An arginine projects from a β-strand of coenzyme PQQ synthesis protein D from Eubacteriales, a positive charge beside a run of isoleucines and valines. This protein, possibly represented by just one domain, is the target of a nanobody. All structures and binding effects described here are computed, and however plausible, none has been measured.

Target sequence: MKIKEGFILRKIAGEDIVVPIGNNIADFNGVIRLNESAGFLWKTLQEEISKEDLISSLIKEYEIDETLATKDVEGFLSILEEHKAIEGI

Starting nanobody: QVQLVESGGGLVQTGGSLRLSCAASGRTSSIYSMGWFRQAPGKEREFVSSIEIGNGEAFYANSVKGRFTISRDNAKNTVYLQMNSLKAEDTAVYYCAALDIWKNDGGYLRARTYWGQGTQVTVSS

Structure prediction before any mutation:
Amino acid sequence: MKIKEGFILRKIAGEDIVVPIGNNIADFNGVIRLNESAGFLWKTLQEEISKEDLISSLIKEYEIDETLATKDVEGFLSILEEHKAIEGI
Amino acid sequence: QVQLVESGGGLVQTGGSLRLSCAASGRTSSIYSMGWFRQAPGKEREFVSSIEIGNGEAFYANSVKGRFTISRDNAKNTVYLQMNSLKAEDTAVYYCAALDIWKNDGGYLRARTYWGQGTQVTVSS
């Protein structure tokens, strides 16, 4: 799994926002706002990674249990898939 | 709430140059980026170039890198596409696009892409 080409992170009005570049500008609908943990997942997904390794990375970074980390990862991946921002899912 | 007007299209020989302009009007203070798409007959619209209004960072499709340069004049709310070393494959209608990101009255961030009417670029051999 990896973030598709053509999405970048920017700070807009004090918030971390995913913005499109390239062809993704044409179909951009809605705003993807990232809190701190979603920002960590976004940065980790800039390189190819398995779902299992992504969950492990979140557990290590925030010292949370596997059930909560799995829920947060799956929720975030669902948002990325809805906006067509992720590949290999 | 944002209107875009393209100009500068026309007929040019291969190896020639054109400069496209896109002037934005209306609610322009929240425009995040502006850029260019093109559509040739029977083909899908494709990205050409964009520039972030705030920092001037530019992006290009691989097919135009080194030949096309995008620039901005924020005082005029205008972006330019300098097209050099033109090829027959560059023949298309060129559309200006603006990505607008603003806070609504309730304080929520919104985004919308606005389009111009298009300008014809024809490259003859």
């Amino acid at each position: 799994m990896k973030i598709k080409e053509g999405f970048i992170l920017r700070k807009i009005a004090g918030e971390d926002i995913v913005v499109p570049i390239g062809n993704n500008i044409a179909d951009f609908n809605g705003v993807i706002r990232l809190n701190e943990s979603a920002g960590f997942l976004w940065k980790t997904l800039q390189e190819e990674i398995s779902k299992e390794d992504l969950i492990s990375s979140l557990i290590k970074e925030y010292e949370i249990d596997e059930t909560l980390a799995t829920k947060d990862v799956e929720g975030f991946l669902s948002i990325l898939e809805e906006h067509k921002a992720i590949e290999g899912i | 709430q944002v209107q875009l007007v393209e100009s500068g299209g026309g007929l040019v020989q291969t190896g020639g140059s054109l400069r496209l302009s896109c002037a934005a009007s209306g609610r322009t203070s929240s425009i995040y980026s502006m850029g260019w798409f093109r559509q040739a007959p029977g083909k899908e619209r494709e990205f050409v170039s964009s520039i972030e209004i705030g920092n001037g960072e530019a992006f290009y499709a691989n097919s135009v890198k080194g030949r096309f340069t995008i620039s901005r004049d924020n005082a005029k709310n205008t972006v330019y596409l300098q097209m050099n070393s033109l090829k027959a494959e560059d023949t298309a209608v060129y559309y200006c696009a603006a990505l607008d990101i603003w806070k609504n009255d309730g304080g929520y961030l919104r985004a919308r892409t606005y389009w111009g009417q298009g300008t014809q670029v024809t490259v003859s051999s």

Residues are numbered sequentially along each chain, without an antibody scheme. Every mutation is in the binder, and each variant is built from the working design, the best so far.

## Tyr108→Arg

Tyr108, in CDR3, has no lasting contact with the target. Under this variant, the interaction is predicted to be unaffected. Arginine finds no partner either, which probably explains the indifference.

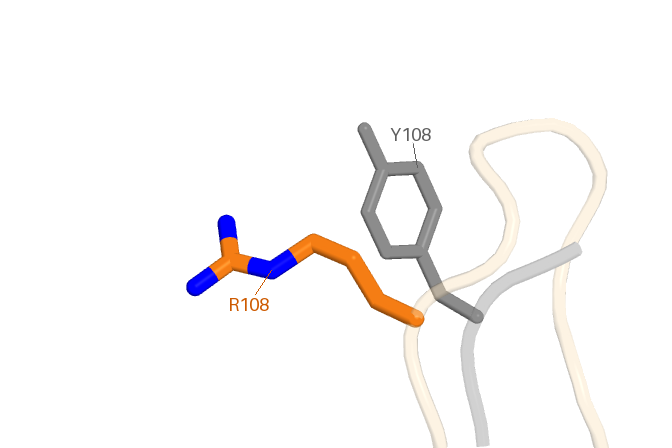
Tyr108→Arg, with the old side chain gray and the new one orange; target residues, blue in these close-ups, are too distant to appear. These views use one predicted model apiece and draw its polar contacts as dashes; the discussion ignores those that don't recur across predictions.

## Phe59→Arg

Consider Phe59→Arg, at a CDR2 position resting against target Ile21. Predicted affinity is raised, and this becomes the working design. Arginine keeps the Ile21 contact but approaches the like charge of target Arg10, so its own contacts do not explain the gain. The benefit may lie elsewhere: binder Ala111 forms a backbone hydrogen bond with target Gly30, and binder Thr113 settles against target Ile25.

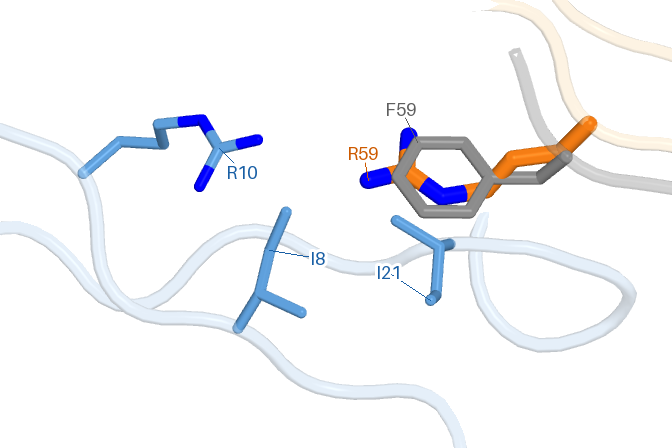
Phe59→Arg with target Ile8, Arg10 and Ile21.

## Tyr108→Arg with Arg59 present

Tyr108, still without a steady partner, is again replaced by arginine. The variant is predicted to bind neither more strongly nor more weakly. Arg108 again engages nothing, and tyrosine stays.

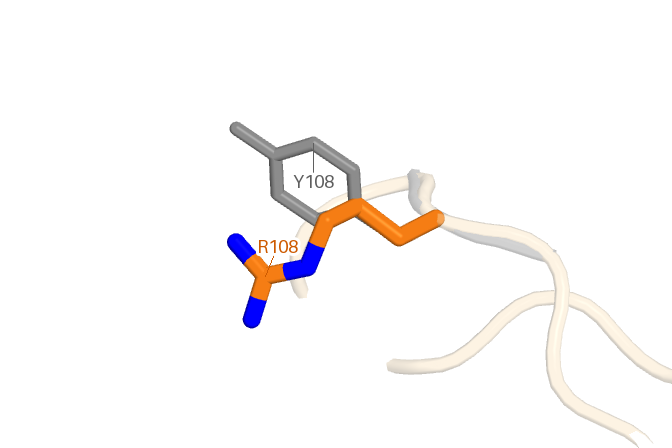
Tyr108→Arg, with no target residue close enough to draw.

## Leu109→Val

Leu109, in CDR3, lies against target Glu15, Ile17 and Val31. With valine here, the modelled interaction is disfavoured. The shorter side chain no longer reaches Glu15, and the contacts gained with Arg59 disappear. New ones, including a salt bridge from binder Lys103 to Glu15, apparently fail to compensate in this background.

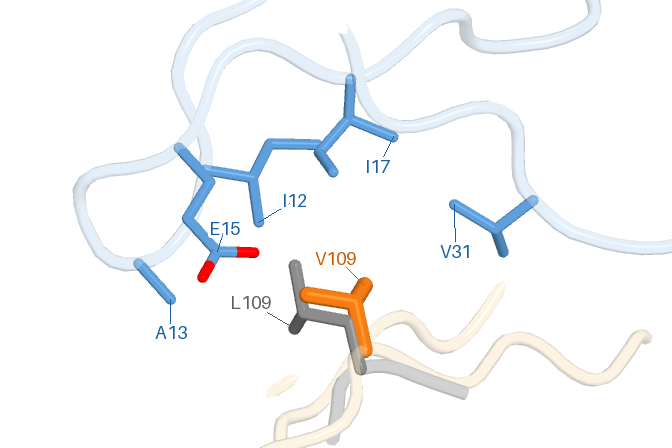
Leu109→Val with target Ile12, Ala13, Glu15, Ile17 and Val31.

## Asp100→Arg

Consider Asp100→Arg, a charge reversal at a CDR3 position with no stable target contact. Expected affinity is neither raised nor lowered. Arginine also goes unpartnered, and binder Thr113 loses its packing against target Ile25 without evident cost.

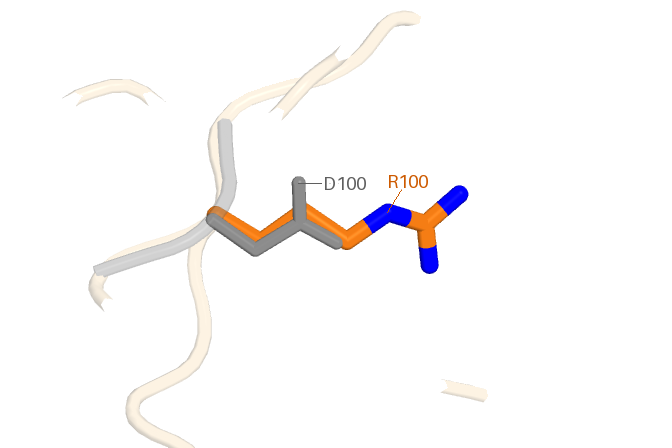
Asp100→Arg, with no target residue in range.

## Thr113→Ser

Thr113, in CDR3, hydrogen-bonds to the backbone of target Ile25 and nestles against that residue. The serine variant is predicted to be the weaker binder. It keeps the hydrogen bond but, lacking threonine's methyl group, loses the packing, which suggests that nonpolar contact matters here.

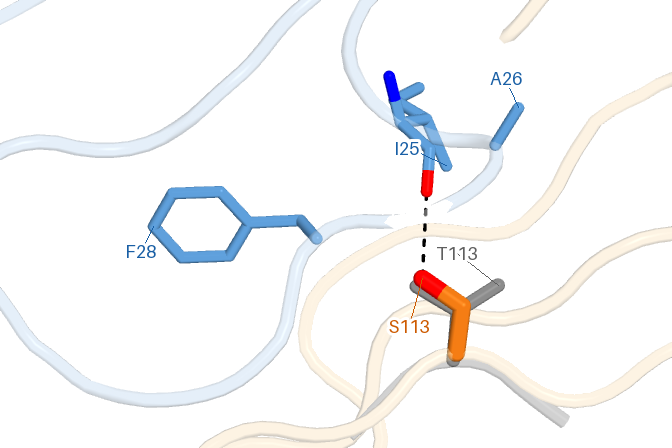
Thr113→Ser with target Ile25, Ala26 and Phe28.

## Leu109→Pro

Proline replaces the leucine that touches target Glu15, Ile17 and Val31. Under this variant, the computed interaction is disfavoured. Proline meets the same residues, but the contacts gained with Arg59 vanish, as they do with valine. Its ring may constrain CDR3 in a less suitable shape.

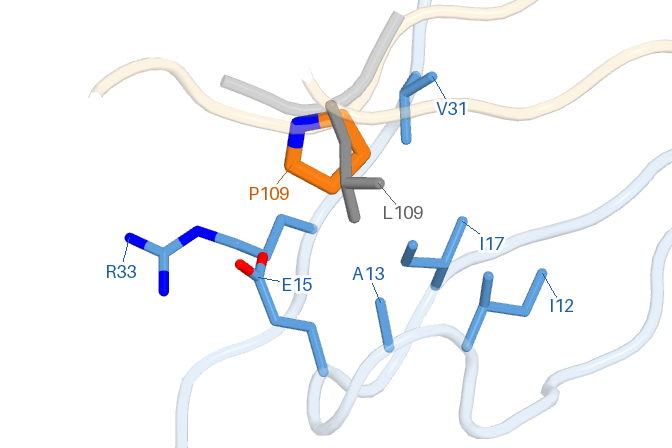
Leu109→Pro with target Ile12, Ala13, Glu15, Ile17, Val31 and Arg33.

## Glu52→Tyr, Arg59→Phe and Thr113→Ile

Consider these mutations together. Glu52, in CDR2, forms a salt bridge with target Arg10, while Arg59 touches target Ile21 and Thr113 holds target Ile25. Predicted affinity is greatly lowered.

Tyr52 finds no steady partner, and binder Tyr32 loses its hydrogen bond to Arg10. Phe59 keeps the Ile21 contact, and Ile113 exchanges its hydrogen bond for contact with target Phe28. The lost salt bridge is a plausible cause, but the combination also undoes an earlier gain, so the blame cannot be apportioned.

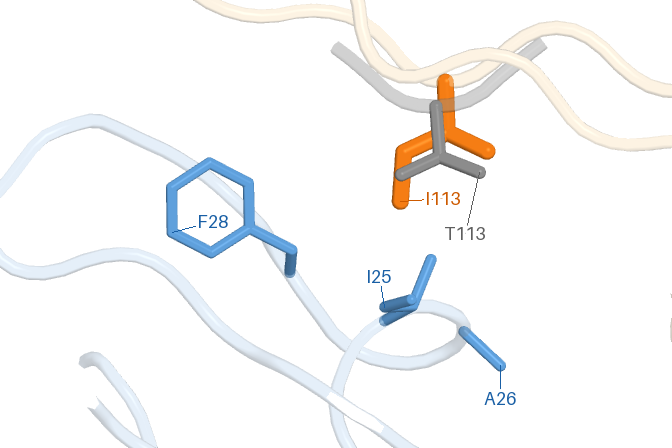
Thr113→Ile, one of this variant's mutations, with target Ile25, Ala26 and Phe28.

## Glu57→Tyr

Glu57, in CDR2, also pairs with target Arg10. The tyrosine variant is predicted to be neither stronger nor weaker. Tyr57 makes no lasting contact, so this salt bridge appears dispensable, perhaps because binder Glu52 still meets the charge.

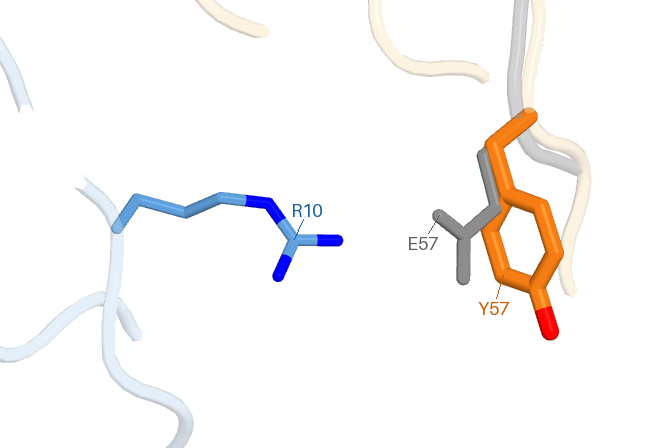
Glu57→Tyr with target Arg10.

## Glu57→Trp

Tryptophan takes the place of the same Arg10-bound glutamate. The modelled interaction is essentially unaffected. The indole lies against target Arg10 but brings no evident advantage, and glutamate stays.

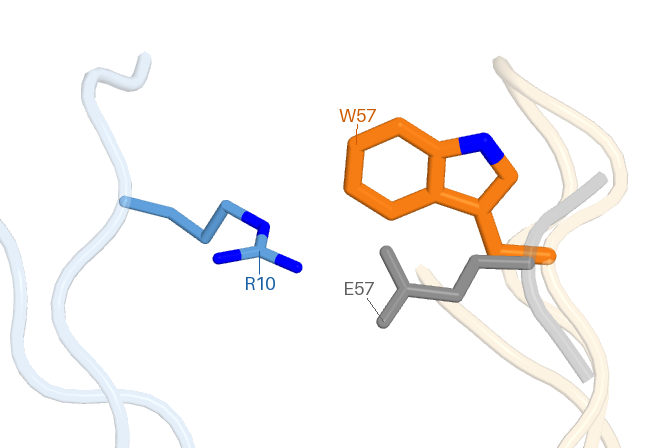
Glu57→Trp with target Arg10.

## Glu52→Trp

Consider Glu52→Trp, which alters the other salt-bridge partner of target Arg10. Expected affinity falls steeply. Tryptophan touches target Arg10, Ile12 and Val19, while binder Tyr32 loses both its hydrogen bond to Arg10 and its contact with Val19. Together with the Tyr52 variant, this suggests that aromatic bulk cannot replace the carboxylate and may disturb its neighbour.

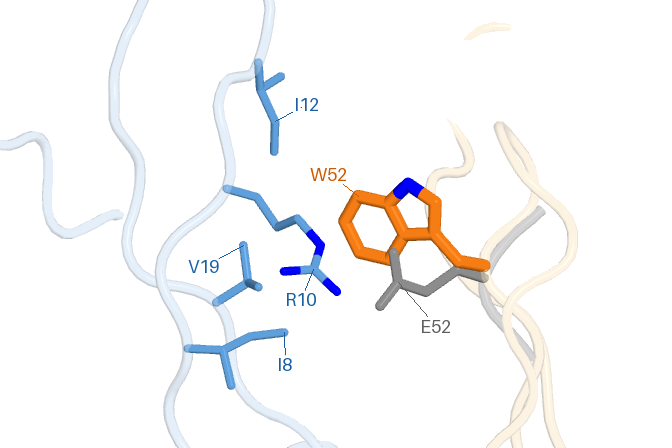
Glu52→Trp with target Ile8, Arg10, Ile12 and Val19.

## Asn55→Ser

Asn55, in CDR2, only grazes target Arg10. The serine variant is predicted to bind about equally well. Even that faint contact lapses, so it probably contributes little.

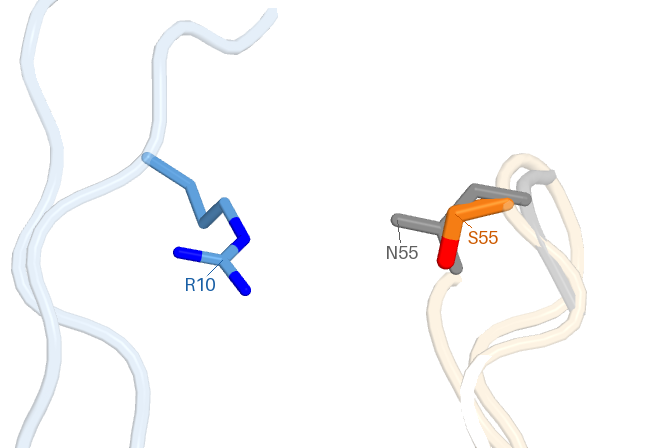
Asn55→Ser with target Arg10.

## Arg112→Trp

Arg112, in CDR3, brushes target Phe28 and Asn29. Under the tryptophan variant, the interaction is predicted to be strongly disfavoured. The complex cannot be modelled reliably, so contacts offer no explanation. The rigid indole may not fit, or arginine may help support the loop.

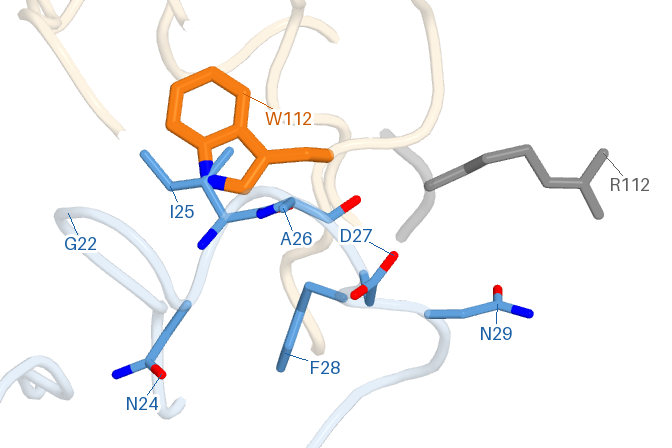
Arg112→Trp, laid onto the working design's pose, with target Gly22 and Asn24 through Asn29.

## Leu109→Gln

Consider Leu109→Gln, which puts an amide where leucine meets target Glu15, Ile17 and Val31. Computed affinity is greatly lowered. The pose shifts: glutamine keeps Ile17 but now touches target Val18 and Ile32, with hydrogen bonds to their backbones, while binder Ile101 leaves target Ile12. Satisfying the polar group may come at the expense of nonpolar fit.

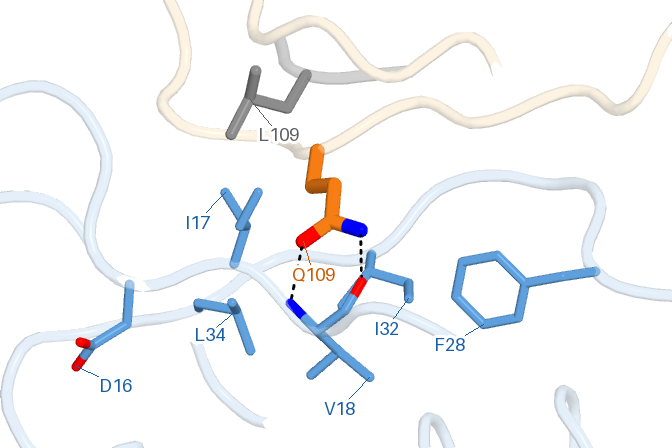
Leu109→Gln, with the old binder laid onto the new pose, beside target Asp16, Ile17, Val18, Phe28, Ile32 and Leu34.

## Thr113→Leu

Leucine replaces the threonine that touches target Ile25 and bonds to its backbone. The variant is predicted to be the stronger binder and becomes the working design. Leucine gives up the hydrogen bond but spans target Ile25 and Phe28, and this broader hydrophobic contact is the likely benefit. Other contacts rearrange: binder Leu99 moves from target Pro20 to Phe28, binder Lys103 bonds to the backbone of target Ala13, and binder Leu109 releases target Glu15.

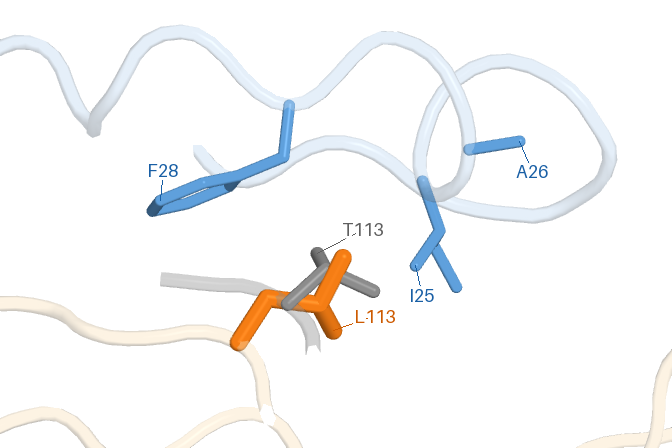
Thr113→Leu with target Ile25, Ala26 and Phe28.

## Tyr32→Phe, Asp105→Glu and Leu109→Val

Tyr32, in CDR1, covers target Arg10, Ile12 and Val19. In CDR3, Asp105 has no steady partner, and Leu109 now touches target Ile17 and Val31. Under the combined variant, the modelled interaction is favoured, and all these mutations are carried forward.

Phe32 keeps tyrosine's contacts, Glu105 remains unpartnered, and Val109 trades Val31 for target Glu15. No single mutation can be credited. Valine alone was unfavourable earlier, so either its effect depends on the background or its companions outweigh it.

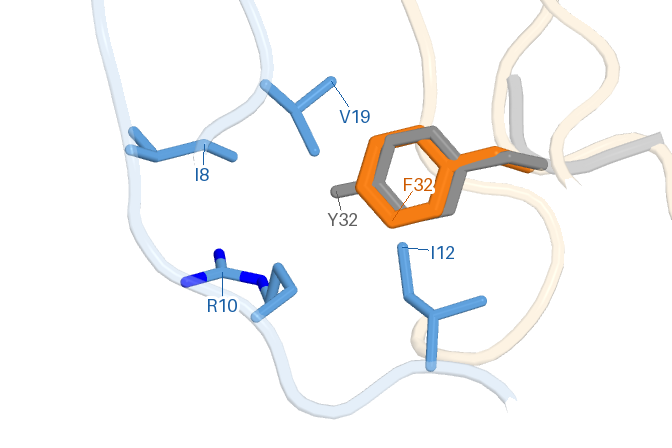
Tyr32→Phe, one of this variant's mutations, with target Ile8, Arg10, Ile12 and Val19.

## Leu113→Phe

Consider Leu113→Phe, at the position bridging target Ile25 and Phe28. Predicted affinity is lowered. Phenylalanine keeps Ile25 but loses Phe28, suggesting that a flat ring suits this patch less well than leucine's branched chain.

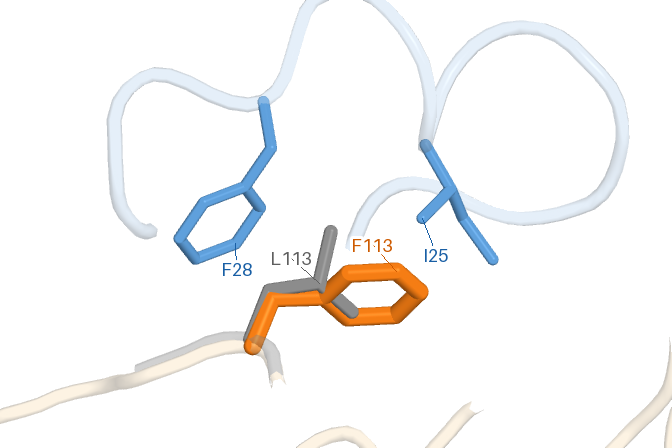
Leu113→Phe with target Ile25 and Phe28.

## What the target asks of a binder

The best design carries Tyr32→Phe, Phe59→Arg, Asp105→Glu, Leu109→Val and Thr113→Leu. Its interface is modelled with confidence, and it is predicted to bind far better than the starting nanobody.

Final nanobody: QVQLVESGGGLVQTGGSLRLSCAASGRTSSIFSMGWFRQAPGKEREFVSSIEIGNGEARYANSVKGRFTISRDNAKNTVYLQMNSLKAEDTAVYYCAALDIWKNEGGYVRARLYWGQGTQVTVSS

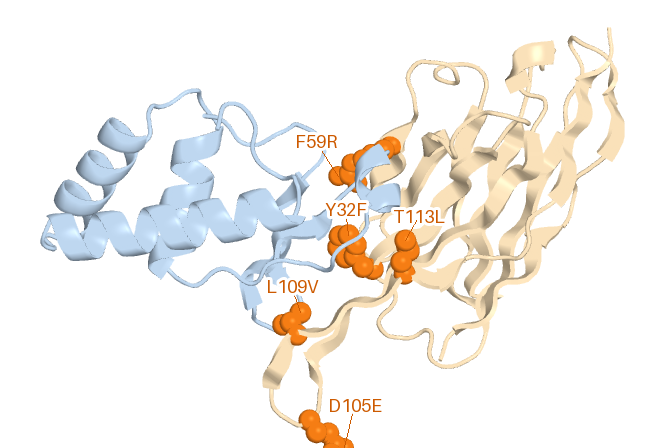
The final complex, with the target pale blue, the binder pale orange and side chains that differ from the start as orange spheres.

Around target Arg10, the predictions favour a carboxylate at binder position 52, whereas position 57 tolerates aromatic replacements. The best design also keeps an aromatic ring at 32, over target Ile12 and Val19. Arginine is preferred to phenylalanine at 59, for reasons that remain unclear.

On target Ile25 and Phe28, the predictions favour leucine at binder position 113. Position 109 appears to need an aliphatic side chain against target Ile17, either leucine or, in the final combination, valine. Binder Phe37, Phe47, Leu99, Ile101 and Ala111 supply further packing, and Lys103 pairs with target Glu15, though none of these is tested by mutation.

The predictions argue against large aromatics at binder position 52, tryptophan at 112, proline or glutamine at 109, and serine or phenylalanine at 113. The changes tried at 55, 100 and 108, which have little or no contact with the target, offer no expected gain.